Researcher: The target is a GLPGLI family protein from Parabacteroides: MKYQITFIIFLISLITETGYAQRKSIYLLDDFTQGVVLMKNGAKTNALLNYDGSNRKMKFKQQDEIMILTNTQAIDTVFIASHKFIPYSRNFLEVVEMPNGNLYINWSLRELYKGRQGAYGYANQSTTTTSINTSFYNKGYYKVENPDIMEEINDNDYWFFRTDKPVKFRNEKSLLKLFPGKEELIRIYIKEHNINMKNPEQVIELSNYCMGL

The starting binder is a nanobody: EVQLVESGGGVVQPGGSLRLSCAASGFTFSKYNMYWYRQAAGIERELIASIYTKGGAAYVKSVKGRFTISRDNSENTMYLQMNSLRAEDTGLYYCAKPNPSLPRGRGLSPDDYYYWGQGTLVTVSS

A model of the two together, with the target as the first chain:
């Protein structure tokens, strides 16, 4: 059997910019997951894939190394389990199929520092009345430092690909502009269903409602 | 060896209820969005309900408020509770699982995107 070999690995661009910084990676999926990269020329490559939502990079794992999927203009579609991603501009959009049409998600994930004080129990133990001797924790043993409390935030853009042009929204105000004449119906729906525009699953529900109007 | 087996179809009167099941095997069920389609005679299959891996559901306008999609990941089973059935709900009901090996993307027919079960027939008639 003769196969046409398509080789995607090692399109490594040398990063030469001093002062270039990347955010800590926040992945959309829990694990790198078996998926398929479909090229515009019809070639398919299996890979362990995940989407880095903080840096907006499609990534793959090879031999325990994490690499960036490059040459996105040659890519038709990336499938990761049930997730389908298409290139758009220099990013990927996840395509979410809904009964009343498709929603396209430009994932943007970040962490927000919450600033939680103190380790549990004995971090402030100088005031405790218990029999626990806190001096052993402070006198030359490894101290348990207070961990920072971080919250993951979705700052996504959402798109509809209308016949005449793509349109986007990110909040209630921008969504309402896309549905002139339907604003009050949408406001009522948001209120009655307690839609949180920061929750992508609820945005999917809302988007399907709006497209069915 | 993806297998999807629908059950729970039957004959009911208008206003009646049915509960459809889709038993799934051959894949990690919890990692996939799952879908219900229906097909009336002489019409293309239509997507009527979606259930997503992280929760959430979406419905076509004609069934919203009457149908409820659900899943039990421990049993590898998806459900469709159908209440207040109408004559126009008559058709063959399919569960569907995404098929990531398809070579073409946007705008393709549902047959190109999914693994399908054999369907279960729902008849609503007086």
């Amino acid at each position: 059997m003769k196969y046409q070999i398509t080789f995607i690995i090692f399109l490594i661009s040398l990063i030469t910019e001093t002062g270039y910084a990347q955010r800590k990676s926040i992945y959309l999926l829990d694990d790198f997951t078996q998926g398929v990269v479909l090229m515009k020329n019809g070639a398919k490559t299996n890979a362990l894939l995940n989407y880095d939502g903080s840096n907006r990079k499609m990534k793959f794992k090879q031999q325990d190394e994490i690499m960036i999927l490059t040459n996105t203009q040659a890519i038709d579609t990336v499938f990761i389990a049930s997730h389908k991603f298409i290139p758009y501009s220099r990013n990927f959009l996840e395509v979410v199929e809904m009964p009343n049409g498709n929603l396209y998600i430009n994932w943007s994930l970040r962490e927000l520092y919450k600033g939680r004080q103190g380790a549990y129990g004995y971090a402030n133990q100088s005031t405790t009345t218990t029999s626990i001797n806190t001096s052993f924790y402070n006198k030359g043993y490894y101290k348990v430092e207070n961990p920072d409390i971080m919250e993951e935030i979705n700052d996504n853009d959402y798109w509809f690909f209308r016949t005449d042009k793509p349109v986007k929204f990110r909040n209630e105000k921008s969504l309402l502009k896309l549905f002139p004449g339907k604003e009050e119906l949408i406001r009522i729906y948001i209120k009655e269903h307690n839609i949180n525009m920061k929750n992508p699953e609820q945005v999917i529900e809302l988007s399907n409602y709006c497209m069915g109007l | 060896e993806v297998q999807l087996v629908e059950s729970g179809g039957g004959v009911v009167q208008p206003g009646g209820s049915l509960r459809l099941s889709c038993a799934a095997s051959g894949f990690t069920f919890s990692k996939y969005n799952m879908y219900w389609y229906r097909q009336a005679a002489g019409i293309e299959r239509e997507l009527i309900a979606s259930i997503y891996t992280k929760g959430g559901a979406a419905y076509v306008k004609s069934v919203k408020g009457r149908f409820t999609i659900s899943r039990d990941n421990s049993e590898n089973t998806m459900y469709l509770q159908m209440n207040s059935l109408r004559a126009e709900d008559t058709g063959l009901y399919y569960c569907a699982k995404p098929n990531p090996s398809l070579p073409r993307g946007r705008g393709l027919s549902p047959d190109d995107y999914y693994y399908w079960g054999q369907g279960t027939l729902v008849t609503v008639s007086s």

Where does it sit?

Modeller: It covers target strand residues such as Phe79 and Glu97, loops at Ser82 and Pro99, and a helical stretch including Glu201 and Asn208. Numbering is sequential along each chain, not an antibody scheme. All structures and binding effects here are computed, not measured.

Researcher: What does Tyr32→Ser do in the binder's CDR1?

Modeller: Tyr32 rests against target Ala81 and Ser82. The mutation is predicted to be damaging. No reliable pose emerges, but the starting design may depend on the ring's packing.

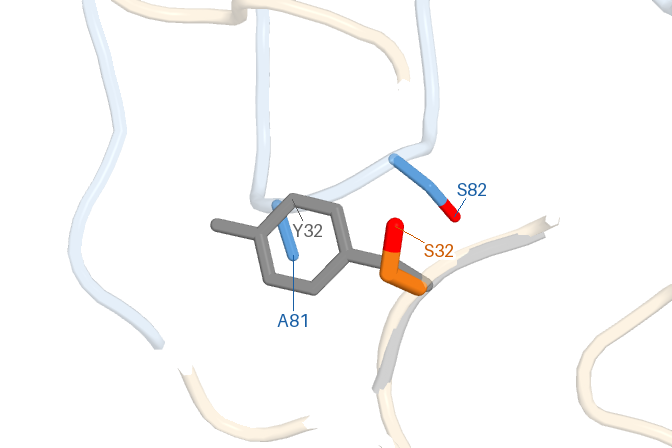
Tyr32→Ser is overlaid on the earlier pose near target Ala81 and Ser82, with the old side chain gray, the new one orange and target residues blue. Here and below, any dashes link polar atoms that lie close in one sampled model; the text goes by what most predictions agree on, which may be fewer bonds.

Researcher: And Ser50→Arg in CDR2?

Modeller: Ser50 only grazes target Glu97, Met98 and Pro99. Predicted affinity decreases. The variant's placement is uncertain; arginine may be too bulky here, despite the nearby negative charge.

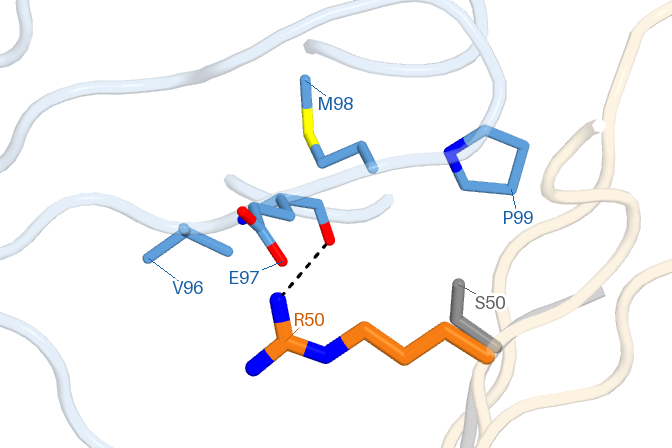
Ser50→Arg is shown with target Val96, Glu97, Met98 and Pro99.

Researcher: What about Asn33→Ser/Tyr113→Asn?

Modeller: Asn33 in CDR1 touches target Ser82 and makes a backbone hydrogen bond to it, while Tyr113 in CDR3 brushes target Lys84. The pair is predicted to be damaging, so the start remains the working design. There is no dependable pose, and neither mutation can be blamed alone.

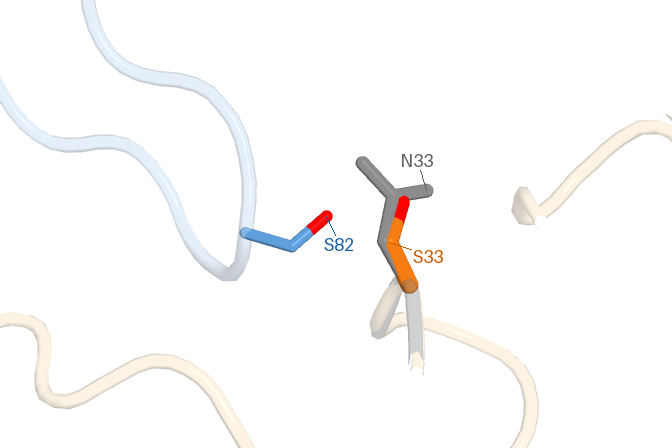
Asn33→Ser is overlaid on the earlier pose beside target Ser82.

Researcher: How does Tyr52→Arg/Ala58→Leu fare in CDR2?

Modeller: Tyr52 lies against target Val96 and Ile204 and hydrogen-bonds to the Glu97 backbone. Ala58 touches target Pro99 and Asn208. Predicted affinity increases greatly, and this becomes the working design.

Arg52 keeps the contact with target Ile204 and forms a salt bridge with Glu201, while Leu58 adds target Met98 and Glu205 to alanine's contacts. The pose shifts: binder Val60 reaches target Pro99, and binder Lys31 loses its backbone hydrogen bond to target Ser82. Charge pairing and fuller packing could both contribute, but their shares cannot be separated.

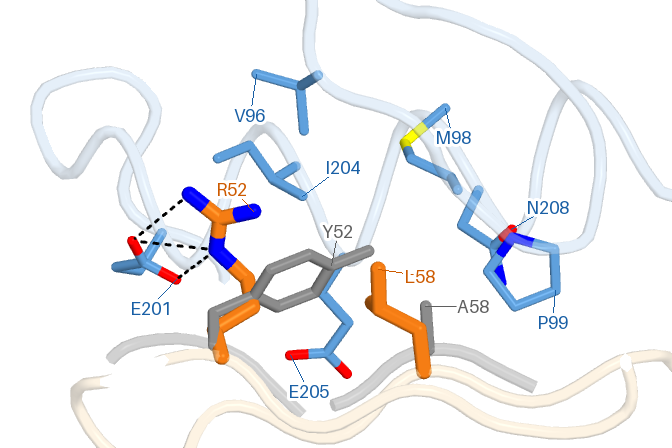
Tyr52→Arg/Ala58→Leu is shown with target Met98, Pro99, Glu201, Ile204, Glu205 and Asn208.

Researcher: What happens with Pro98→Val/Tyr113→Met in CDR3?

Modeller: Binder Pro98 skims target Ser82. Tyr113 now packs against target Phe79 and Lys84, hydrogen-bonding to the lysine. This variant is predicted to be severely damaging and has no trustworthy pose. Losing tyrosine's ring and hydroxyl could matter, as could altering the loop's base.

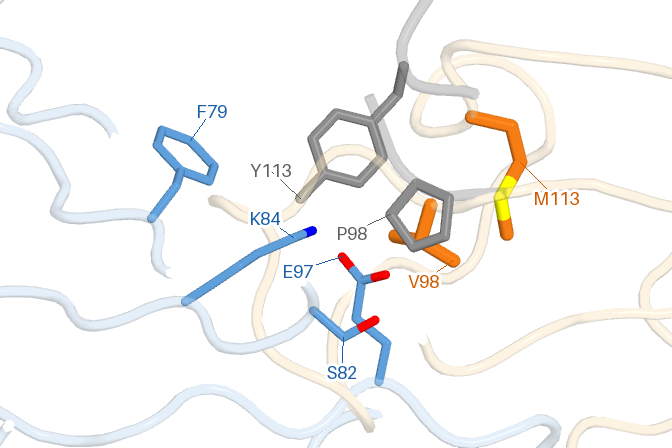
Pro98→Val/Tyr113→Met is overlaid on the earlier pose near target Phe79, Ser82, Lys84 and Glu97.

Researcher: And Leu58→Asp?

Modeller: Leu58 sits among target Met98, Pro99, Glu205 and Asn208. Predicted affinity decreases sharply. The new contacts are uncertain, but aspartate probably sacrifices nonpolar packing while bringing a negative charge close to Glu205.

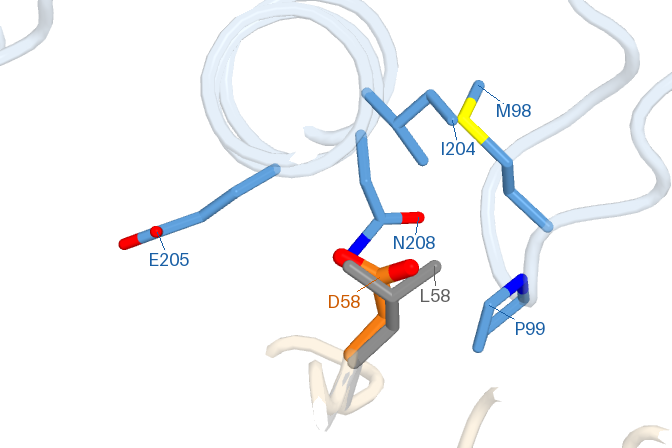
Leu58→Asp is overlaid on the earlier pose among target Met98, Pro99, Glu205 and Asn208.

Researcher: What about Leu58→Phe?

Modeller: It replaces the same leucine, between the target's Pro99 loop and helix. The mutation is predicted to be highly damaging, with no convincing pose. Hydrophobicity alone seems insufficient: a rigid ring may not fit where a branched chain does. Leucine stays.

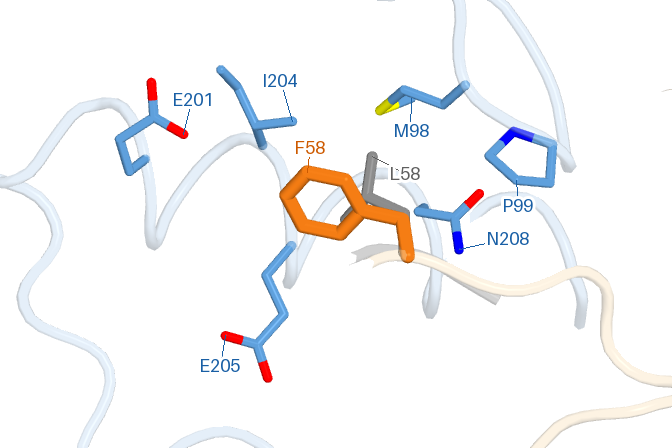
Leu58→Phe is shown with target Met98, Pro99, Ile204, Glu205 and Asn208.

Researcher: What does Tyr113→Lys do?

Modeller: The tyrosine lies against target Phe79 and Lys84, with a hydrogen bond to the latter. Predicted affinity decreases. Lysine makes only a glancing contact with target Glu97. Lost packing is the likely cause, perhaps compounded by repulsion from Lys84.

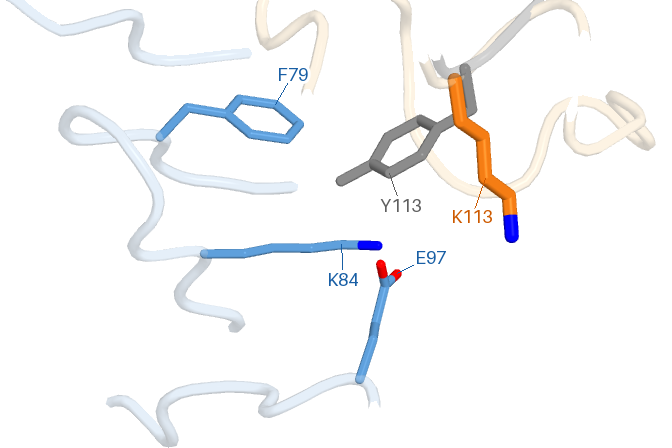
Tyr113→Lys is shown with target Phe79, Lys84 and Glu97.

Researcher: And Ser101→Glu in CDR3?

Modeller: Ser101 makes a backbone hydrogen bond to target Lys44. The mutation is predicted to be strongly advantageous and joins the working design. Glutamate makes the same bond, so the contacts do not explain the gain. Longer-range attraction to the lysine is one possibility.

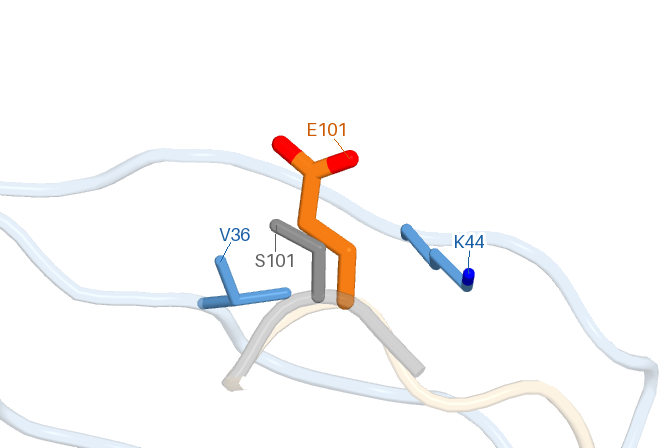
Ser101→Glu is shown with target Val36 and Lys44.

Researcher: How does Tyr113→Ala compare?

Modeller: In this working design, Tyr113 leans on target Lys84. Alanine is predicted to be damaging. It holds no lasting contact, and binder Leu47 and Pro98 lose their packing against target Met98 and Ser82, respectively. The ring may therefore help seat other parts of the nanobody.

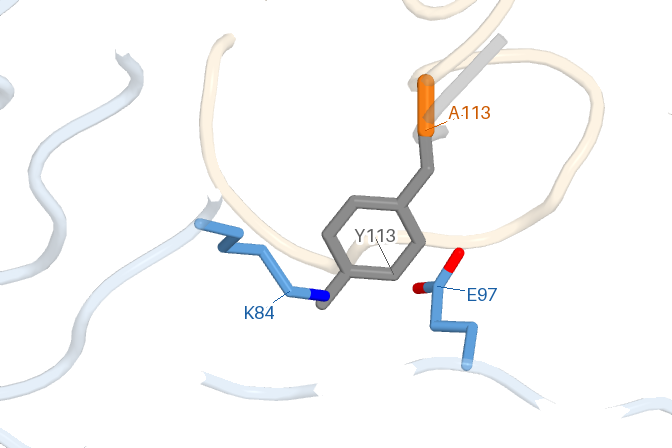
Tyr113→Ala is shown with target Lys84 and Glu97.

Researcher: What does Tyr32→Ser do in this background?

Modeller: Tyr32 still rests on target Ala81 and Ser82. This time predicted affinity is essentially unchanged, although serine scarcely reaches Ser82. The mutations adopted elsewhere may have made this packing dispensable. The working design keeps tyrosine.

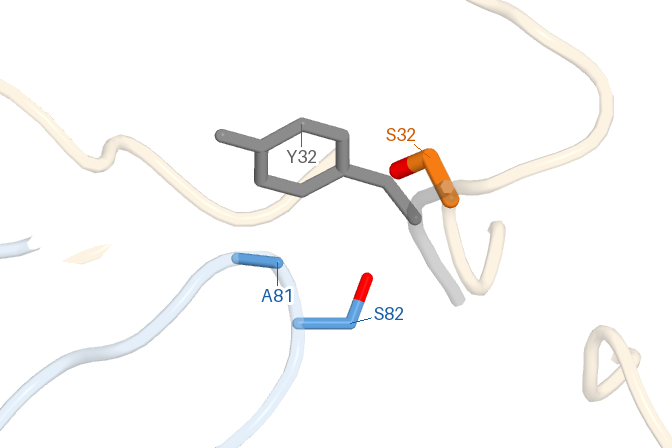
Tyr32→Ser is shown with target Ala81 and Ser82.

Researcher: And Pro98→Leu?

Modeller: Binder Pro98 now packs against target Ser82. Predicted affinity increases, and leucine is carried forward. It retains that contact and reaches target Phe79, while binder Asn33 stops packing against Ser82. Added nonpolar contact with the aromatic ring plausibly explains the gain. The earlier valine is shorter and came with a second mutation, so that variant does not show a need for proline.

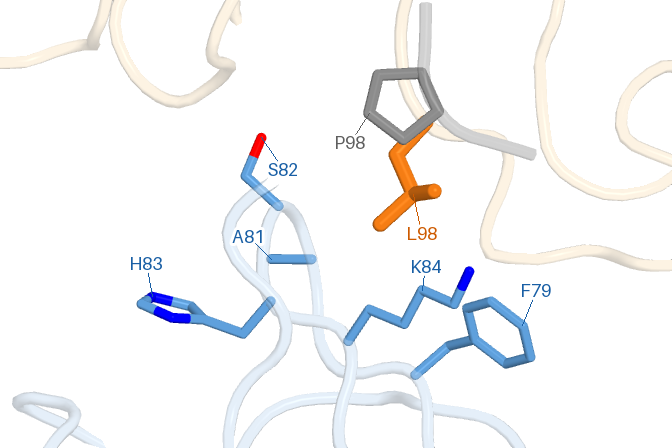
Pro98→Leu is shown with target Phe79, Ala81, Ser82, His83 and Lys84.

Researcher: What about Pro100→Ser, also in CDR3?

Modeller: Binder Pro100 makes marginal contact with target Val36. Serine is predicted to be tolerated, without enough change to be adopted. It touches Val36 just as lightly, and binder Asn33 gains a hydrogen bond to target Ser82. This position probably contributes little directly.

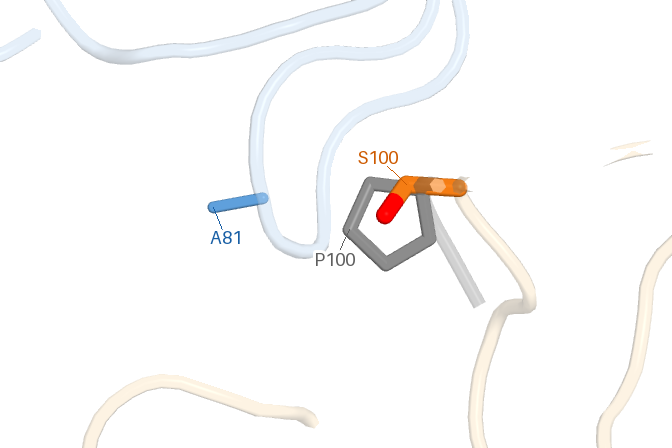
Pro100→Ser is shown with target Ala81.

Researcher: How does Pro103→Ala fare in the same loop?

Modeller: Pro103 hydrogen-bonds through its backbone to target Lys44. Predicted affinity stays about level, and proline is retained. Alanine instead packs against target Phe79. Binder Leu102 loses its contacts with target Lys44 and Phe79, but binder Pro100 settles against target Val36 and Phe79, and binder Tyr113 against target Glu97. The loop seems to exchange contacts of similar worth.

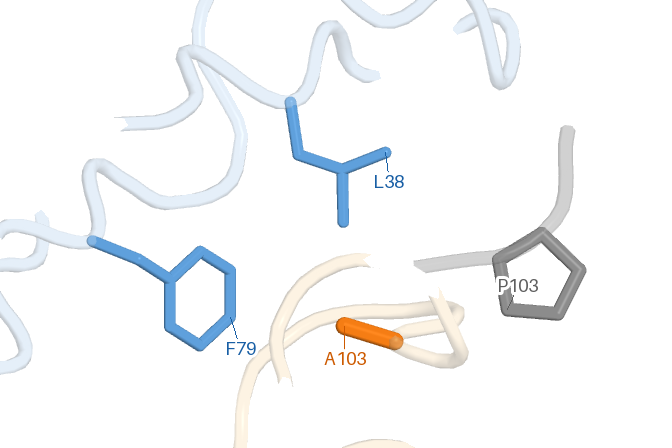
Pro103→Ala is shown near target Leu38 and Phe79, with the old binder overlaid on the new pose.

Researcher: And Tyr59→Pro in CDR2?

Modeller: Tyr59 makes backbone hydrogen bonds to target Asn100 and Asn208. The mutation is predicted to be tolerated, leaving the working design unchanged. Proline preserves those bonds, suggesting that the backbone matters more here than the side chain. Elsewhere, binder Asn33 regains packing against target Ser82, and binder Leu47 loses target Met98.

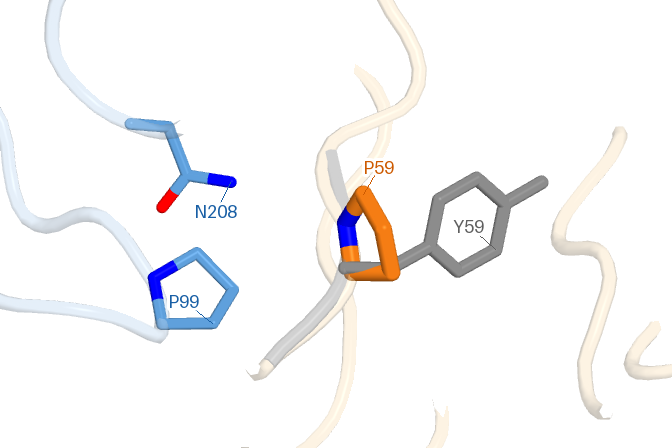
Tyr59→Pro is shown with target Pro99 and Asn208.

Researcher: Which variant ranks highest overall?

Modeller: Tyr52→Arg/Ala58→Leu/Pro98→Leu/Ser101→Glu, which has a confidently modelled interface and far higher predicted affinity than the start. Its sequence is: EVQLVESGGGVVQPGGSLRLSCAASGFTFSKYNMYWYRQAAGIERELIASIRTKGGALYVKSVKGRFTISRDNSENTMYLQMNSLRAEDTGLYYCAKLNPELPRGRGLSPDDYYYWGQGTLVTVSS

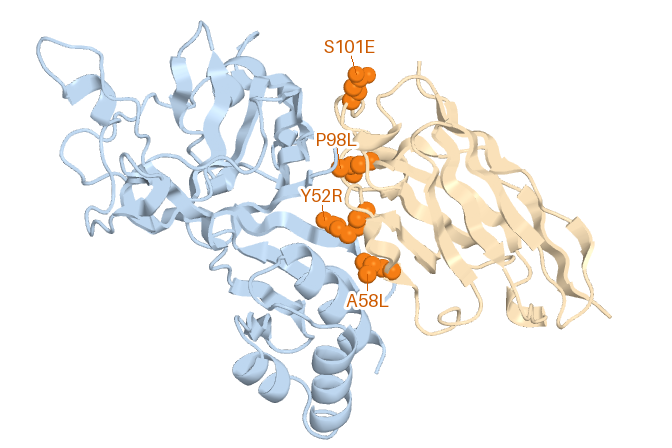
The final complex shows the target in pale blue, the binder in pale orange and side chains differing from the start as orange spheres.

Researcher: What does this target want from a binder?

Modeller: In CDR2, the predictions favor arginine at 52, pairing with target Glu201, together with leucine at 58, fitting between the target's loop and helix. In CDR3, they favor leucine at 98 against target Phe79, tyrosine at 113 against target Phe79 and Lys84, and glutamate at 101, whose role is unclear. Backbone hydrogen bonds to target Lys44, Ser82, Asn100 and Asn208 accompany this packing.

Binder positions 59, 100 and 103 accept the substitutions tried, whereas serine at 32 is tolerated only in the improved background. The predictions argue against arginine at 50, aspartate or phenylalanine at 58, and trading the ring at 113 for a small or positively charged side chain.